# Editing a nanobody against a TIGR02293 family antitoxin

The surface this nanobody covers lies toward the C-terminus of a TIGR02293 family antitoxin, part of a toxin-antitoxin system. Helices there present aromatic, aliphatic and charged side chains, bordered by a proline-containing loop and the chain's tail.

Target sequence: MTTVSPAKIAAVMALTPLPRSFAELDDRVRGGLPKSALRASVEHVARTTEERRNLLFRIIPEATFKRRRDLLNPDESEKAERLARVFATAEYVWDSEADAREFLNIPHPLLDGRTPLDVSMTELGARRVEELLWKLFYGIPA

Starting nanobody: DVQLQASGGGSVQAGGSLRLSCVASQNISGIGFMGWYRQVPGSQRERVALILFDYPQYAGSVEGRFTISRDNAKNSIYLQMNNLKPEDSAVYYCRAQLGQTYWGQGTQVTVSS

Here is the predicted structure of the unmutated complex.
């Protein structure tokens, strides 16, 4: 499956330094990403401050997030990377952050009337959204 | 390599209608998205209407007034623009995405009060 570079994914999460490979990005996710990686990813995706807060706490409960000192646990870090990957893919395909954000937040018939953001909240759903984005980008055989 | 030829622009009074056409140099069945953007001098191009395979998507400012359609037999997309307003005045560009981004030449739409 086609995917955007690990640097593009990491940039959405505001990670520094940028990883040079998927192996390096995977290592950081498994070791725990900073809380700021999730906040940065959510800031790209959400349209309003209220939507940003709601999305953040849909991914990790508010009480749990407050208890994190610096790093997310591995499961939370994987969810942050997944959201960042979906956004990075949408931004690449649309060649516009604003259009990518809009795409993720509007219900689409191709996703059974659900928003791509809502669909992306599961591993398989995120895969469906990424596949749709690449089909939009490259087209499909007639 | 896709070439796109846009046409149908012109001058109309507010409340009028125009129909834009964009003809592609090759078969457009299977293209993931095509559509229309517009640009006012000094601003960036903004999305007006796209067709995602068979499903249209519109900017909020034009929803209900504009209709995008596709005719695969003519390798064309169209933008029917009804109830035009002065703020719709812009150069309209068609776009097709097929691995690369392809843009047509602009067509001027001018809506006077």
């Amino acid at each position: 499956m086609t995917t955007v570079s690990p640097a593009k994914i990491a940039a959405v999460m505001a990670l520094t330094p940028l990883p040079r490979s998927f192996a390096e990005l995977d290592d950081r996710v498994r070791g725990g990403l900073p809380k700021s990686a999730l906040r940065a990813s959510v800031e790209h995706v959400a349209r309003t401050t209220e939507e940003r807060r709601n999305l953040l706490f849909r991914i990790i409960p508010e009480a749990t997030f407050k208890r994190r000192r610096d790093l997310l646990n591995p499961d939370e870090s994987e969810k942050a990377e997944r959201l960042a990957r979906v956004f990075a893919t949408a931004e690449y395909v649309w060649d516009s952050e604003a259009d990518a954000r809009e795409f993720l937040n509007i219900p689409h018939p191709l996703l059974d009337g659900r928003t791509p953001l809502d669909v992306s909240m599961t591993e398989l759903g995120a895969r469906r959204v990424e596949e749709l984005l690449w089909k939009l980008f490259y087209g499909i055989p007639a | 390599d896709v070439q796109l030829q846009a046409s149908g622009g012109g001058s109309v009074q507010a409340g009028g209608s125009l129909r834009l056409s964009c003809v592609a140099s090759q078969n457009i069945s299977g293209i993931g998205f095509m559509g229309w953007y517009r640009q006012v001098p000094g601003s960036q191009r903004e999305r007006v209407a796209l067709i995602l395979f068979d499903y249209p998507q519109y900017a909020g400012s034009v929803e209900g007034r504009f209709t995008i359609s596709r005719d695969n037999a003519k390798n064309s997309i169209y933008l029917q623009m009804n109830n035009l307003k002065p703020e719709d005045s812009a150069v309209y560009y068609c776009r097709a995405q097929l691995g690369q981004t392809y843009w047509g030449q602009g067509t001027q739409v001018t809506v006077s009060s």

Numbering runs sequentially along each chain, not by an antibody scheme. Every structure and binding effect here is a prediction, not a measurement, and may be mistaken. Each design is made from and compared with the reference, the best design so far.

## L52E and Y55S

This pair of CDR2 edits is computed to be unfavorable. Glu52 keeps leucine's contacts with target Trp94 and Leu136 and adds a hydrogen bond to His108. Ser55, however, only grazes target Pro109, whereas tyrosine covered Pro109 and Leu110. Either the lost ring or a charge in nonpolar surroundings could be responsible.

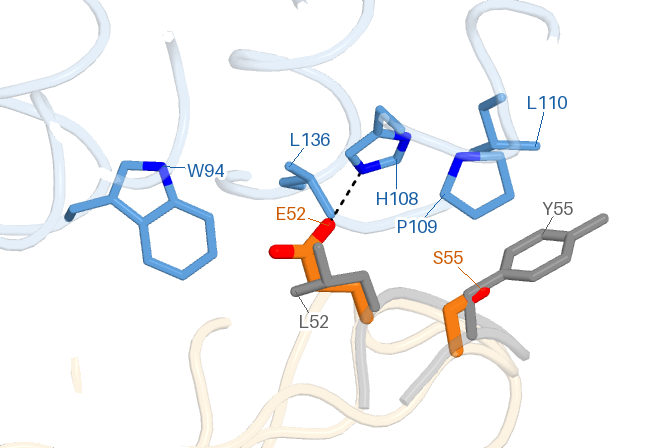
L52E and Y55S near target Trp94, His108 and Pro109, with old side chains gray, new ones orange and target residues blue. Dashes in these pictures mark polar contacts in a single prediction; the discussion ignores those that don't recur across predictions.

## Y55R and Q97R

Placing arginines in CDR2 and CDR3 is predicted to be very harmful. In the reference, Tyr55 rests on target Pro109 and Leu110, and Gln97 on target Phe137. These nonpolar partners probably suit charges poorly, but the variant yields no reliable complex to inspect.

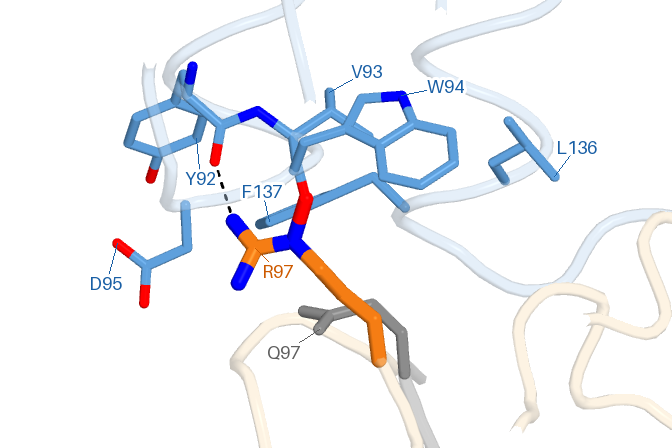
Q97R with target Val93, Trp94 and Phe137.

## Q57M and R95F

Together, these edits are computed to be unfavorable. In CDR2, Met57 lies against target Trp94 and Glu102, where glutamine made little contact. In CDR3, Arg95 skimmed target Val93 through Asp95, while phenylalanine finds no lasting partner. The contacts alone do not explain the decline.

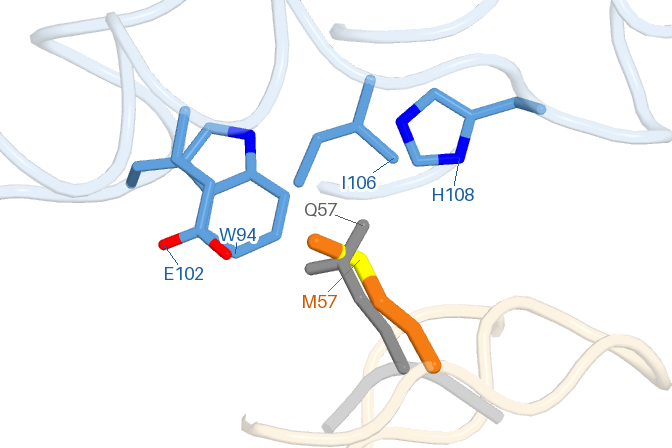
Q57M with target Trp94, Glu102 and His108.

## F33K

This single CDR1 edit is predicted to be strongly harmful. Phe33 sat against target Trp94 and Leu136; with lysine, the nanobody cannot be placed reliably. Burying a charge on that hydrophobic patch is probably costly.

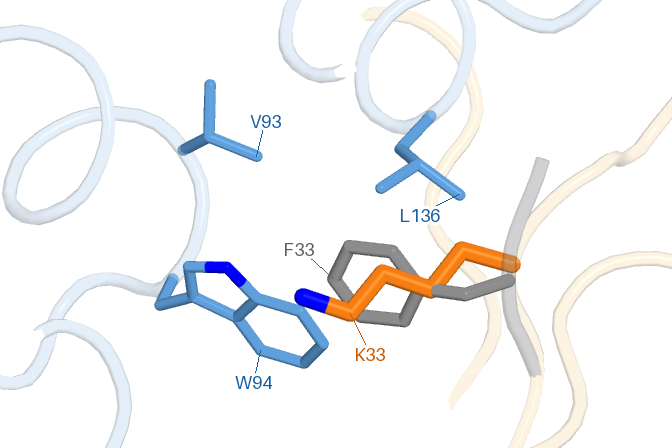
F33K laid onto the reference's pose, beside target Val93, Trp94 and Leu136.

## R95S and G99F

Changing both CDR3 positions is computed to be highly unfavorable. Arg95 lightly touched the target around Trp94, and Gly99 made a backbone-to-backbone hydrogen bond with target Phe137. Phenylalanine might crowd that close approach, though the variant's binding arrangement is too uncertain to tell.

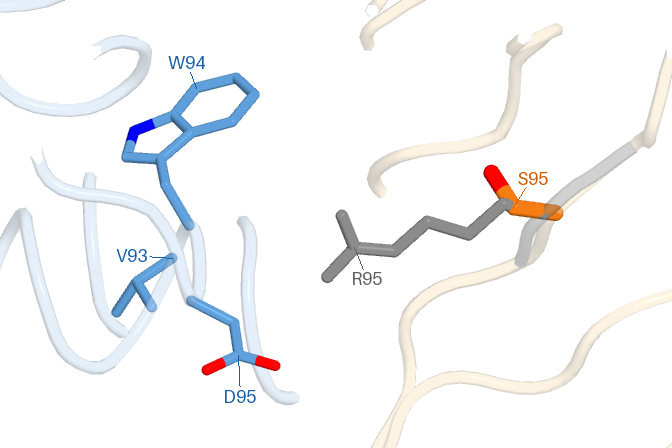
R95S laid onto the reference's pose, beside target Val93, Trp94 and Asp95.

## G32N

Asparagine at this CDR1 position is predicted to be helpful. Glycine only brushed the surface, whereas Asn32 hydrogen-bonds to the backbones of target Lys135 and Ile140 and rests on Leu136 and Gly139. An amide can both donate and accept hydrogen bonds, which likely suits this exposed backbone. The gain comes despite losses elsewhere, including binder Gly30's bond to target Ile140. G32N is carried forward.

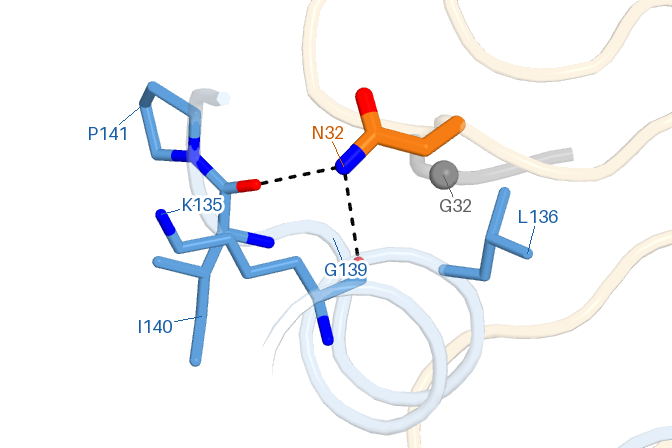
G32N with target Lys135, Leu136, Gly139 and Ile140.

## L50D and F53V

These CDR2 edits are computed to be severely unfavorable. Asp50 loses leucine's contact with target Trp94. Phe53 spanned target Leu110, Leu132, Lys135, Leu136 and Ala142, but the smaller valine reaches only Leu110 and Ala142. Both edits remove hydrophobic packing, so either could contribute.

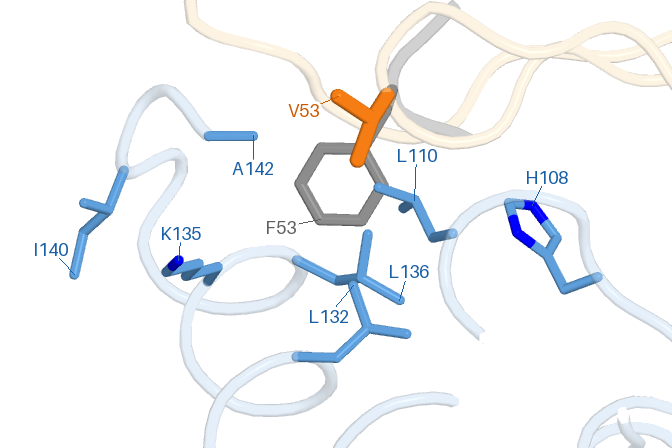
F53V with target Leu110, Leu132, Leu136 and Ala142.

## Q57T and Q97L

This combination is computed to be favorable. Leu97 gives up glutamine's hydrogen bond to the backbone of target Val93, keeps Phe137 and adds Trp94. Thr57 makes no persistent contact, where glutamine made only faint ones. Leucine's fit against aromatic rings is a plausible cause, although it is not tested alone. Both edits enter the reference.

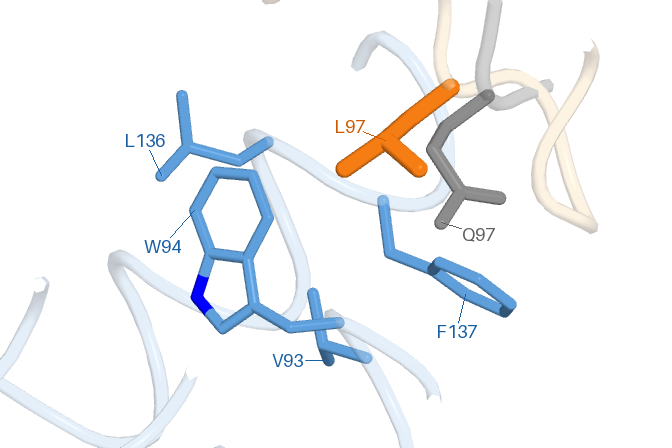
Q97L with target Val93, Trp94 and Phe137.

## L97W and G99V

Enlarging both CDR3 residues is predicted to be very harmful. Trp97 trades leucine's contact with target Trp94 for Val93 and Asp95, while keeping Phe137. Val99 retains the backbone bond to target Phe137 and also leans on it. Binder Leu52 loses target Phe103, but the contacts do not readily explain so large a drop.

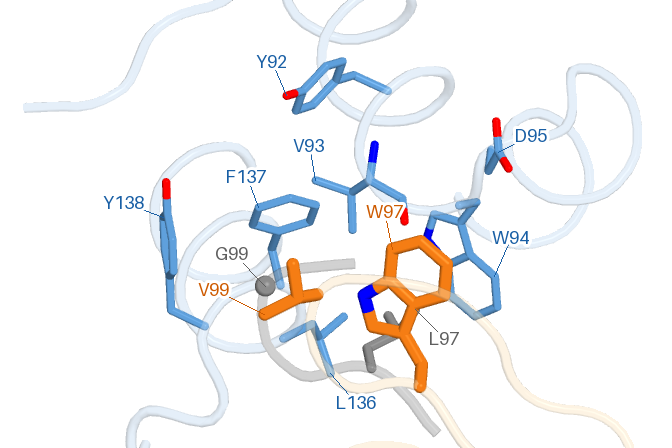
L97W and G99V with target Val93, Asp95 and Phe137.

## L52I and F53K

These neighboring CDR2 edits are computed to be strongly unfavorable. Leu52 lay against target Phe103, His108 and Leu136, and Phe53 covered the target's cluster of leucines. No dependable complex emerges for the variant. Lysine among leucines is the more obvious suspect, but isoleucine's different branching may also matter.

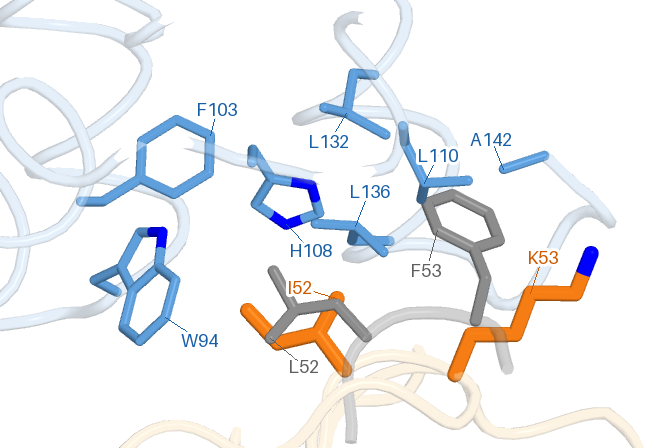
L52I and F53K with target Phe103, Leu110, Leu132 and Leu136.

## R95T and G99S

Two small polar residues in CDR3 are predicted to be highly harmful. In the current reference, Arg95 forms a salt bridge with target Asp99 and hydrogen-bonds to the backbone of Trp94, while binder Gly99 bonds to target Phe137. Threonine cannot replace that charge, and serine may restrict the loop. Both ideas are inferences, since the variant has no trustworthy placement.

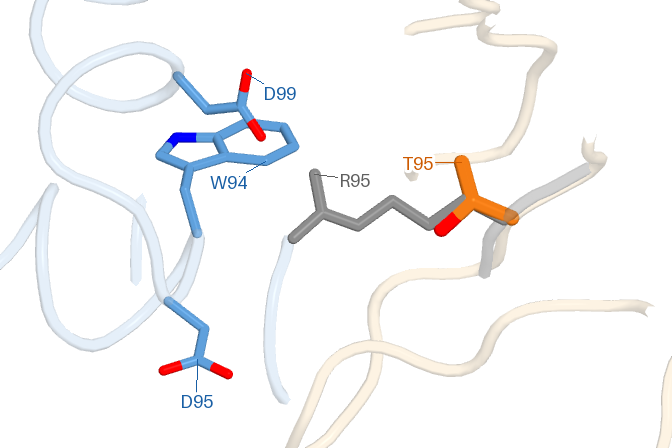
R95T laid onto the reference's pose, beside target Trp94, Asp95 and Asp99.

## F33R and L52N

This CDR1 and CDR2 pairing is computed to be very unfavorable. Arg33 keeps phenylalanine's contact with target Trp94 and adds Leu136. Asn52 hydrogen-bonds to target His108 but loses leucine's contacts with Phe103 and Leu136. The new bond probably cannot repay the cost of polar groups on a hydrophobic surface.

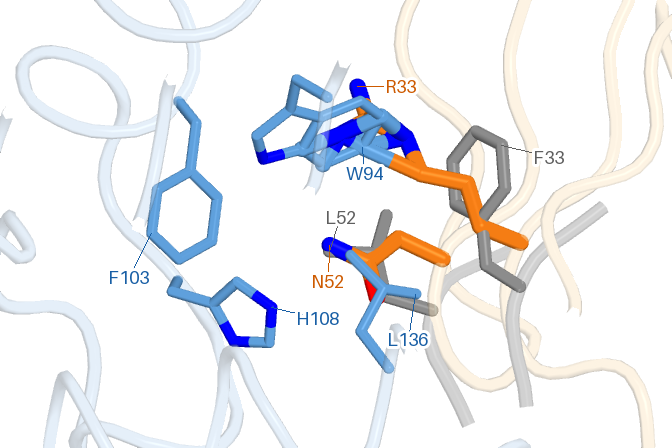
F33R and L52N with target Trp94, Phe103, His108 and Leu136.

## F33L and T57Q

Leucine at 33, with glutamine restored at 57, is predicted to be helpful. Leu33 reaches target Trp94 and Leu136, whereas the reference's phenylalanine met only Trp94. Gln57 grazes target Ile106 through His108, which threonine did not steadily reach. Binder Tyr37 also regains a hydrogen bond to target Asp99, and binder Leu50 returns to target Trp94. The interface may settle more closely, but neither edit can be credited alone. Both are kept.

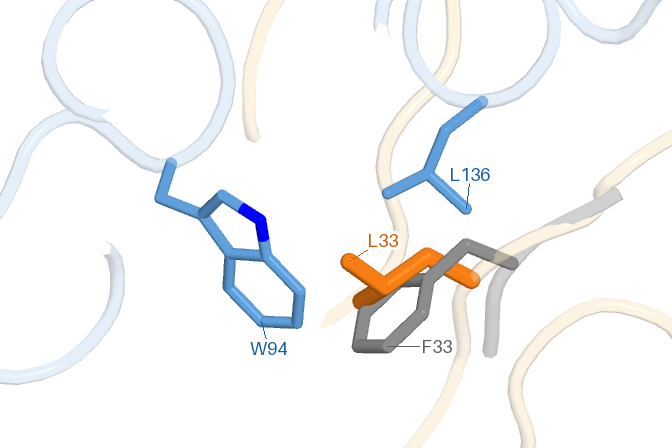
F33L with target Trp94 and Leu136.

## G30K

Lysine at this CDR1 position is predicted to be harmless, with no gain. Like glycine, it merely brushes target Gly139, suggesting a position at the rim where a charge can stay in water. The reference stands.

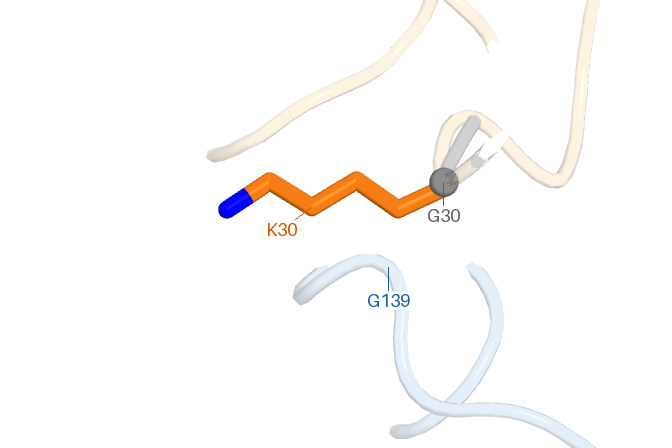
G30K with target Gly139.

## G30N and N32G

Moving the asparagine within CDR1 is computed to be neutral. Gly32 loses the hydrogen bonds to target Lys135 and Ile140, while Asn30 sits more firmly on target Gly139 than glycine did. Binder Leu52 also gains a backbone hydrogen bond to target His108. These gains may offset the loss of Asn32. Neither edit is kept.

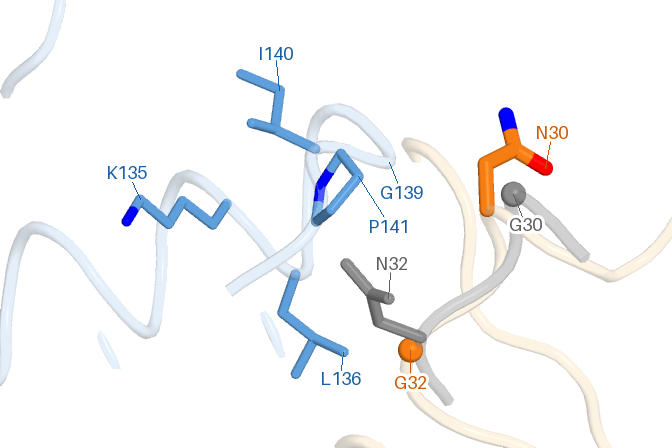
G30N and N32G with target Lys135, Gly139 and Ile140.

## L52M and L97W

These hydrophobic replacements are predicted to be harmless but no improvement, so the reference stays. Met52 keeps leucine's contacts with target Trp94, Phe103 and Leu136 and adds His108. Trp97 keeps target Phe137, trades Leu136 for Val93 and Trp94, and bonds to Val93's backbone. Its tolerance here suggests that G99V drove the earlier drop, though the surrounding sequence differs.

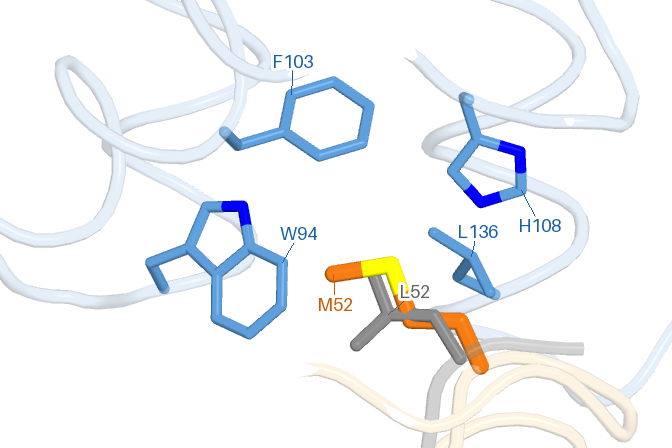
L52M with target Trp94, Phe103, His108 and Leu136.

## G30H

Histidine in CDR1 is computed to make little difference and is not adopted. It skims target Gly139 just as glycine did, again consistent with a peripheral position.

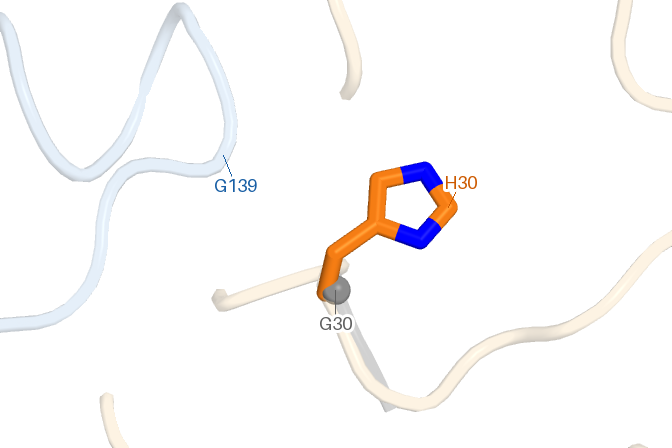
G30H with target Gly139.

## The resulting design

The best design carries G32N, F33L and Q97L. It is computed to be far more favorable than the start, and its interface is predicted with confidence.

Final sequence: DVQLQASGGGSVQAGGSLRLSCVASQNISGINLMGWYRQVPGSQRERVALILFDYPQYAGSVEGRFTISRDNAKNSIYLQMNNLKPEDSAVYYCRALLGQTYWGQGTQVTVSS

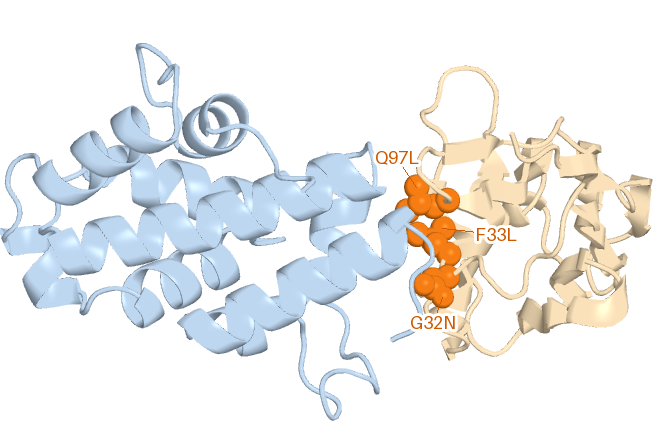
The whole final complex, with the target pale blue, the binder pale orange and side chains that differ from the start as orange spheres.

## What this target wants

The predictions favor nonpolar side chains over target Trp94, Leu136 and Phe137, supplied by binder leucines at 33, 50, 52 and 97. Met52 and Trp97 are tolerated together. They also favor keeping aromatic rings at binder 53 and 55, against the target's leucine cluster and its Pro109 loop.

Around this center, the favored polar groups have specific partners. Binder Asn32 bonds to backbone near the target's tail, and binder Gly99 to the backbone of target Phe137. Binder Arg95 and framework Tyr37 engage target Asp99, while framework Arg47 pairs with target Glu102. Binder position 30 tolerates varied side chains.

The predictions argue against positive charge at binder 33. On evidence from paired edits only, they also discourage charged or small polar residues at 50, 52, 53 and 55, arginine at 97, shrinking Phe53, and replacing Arg95 or Gly99.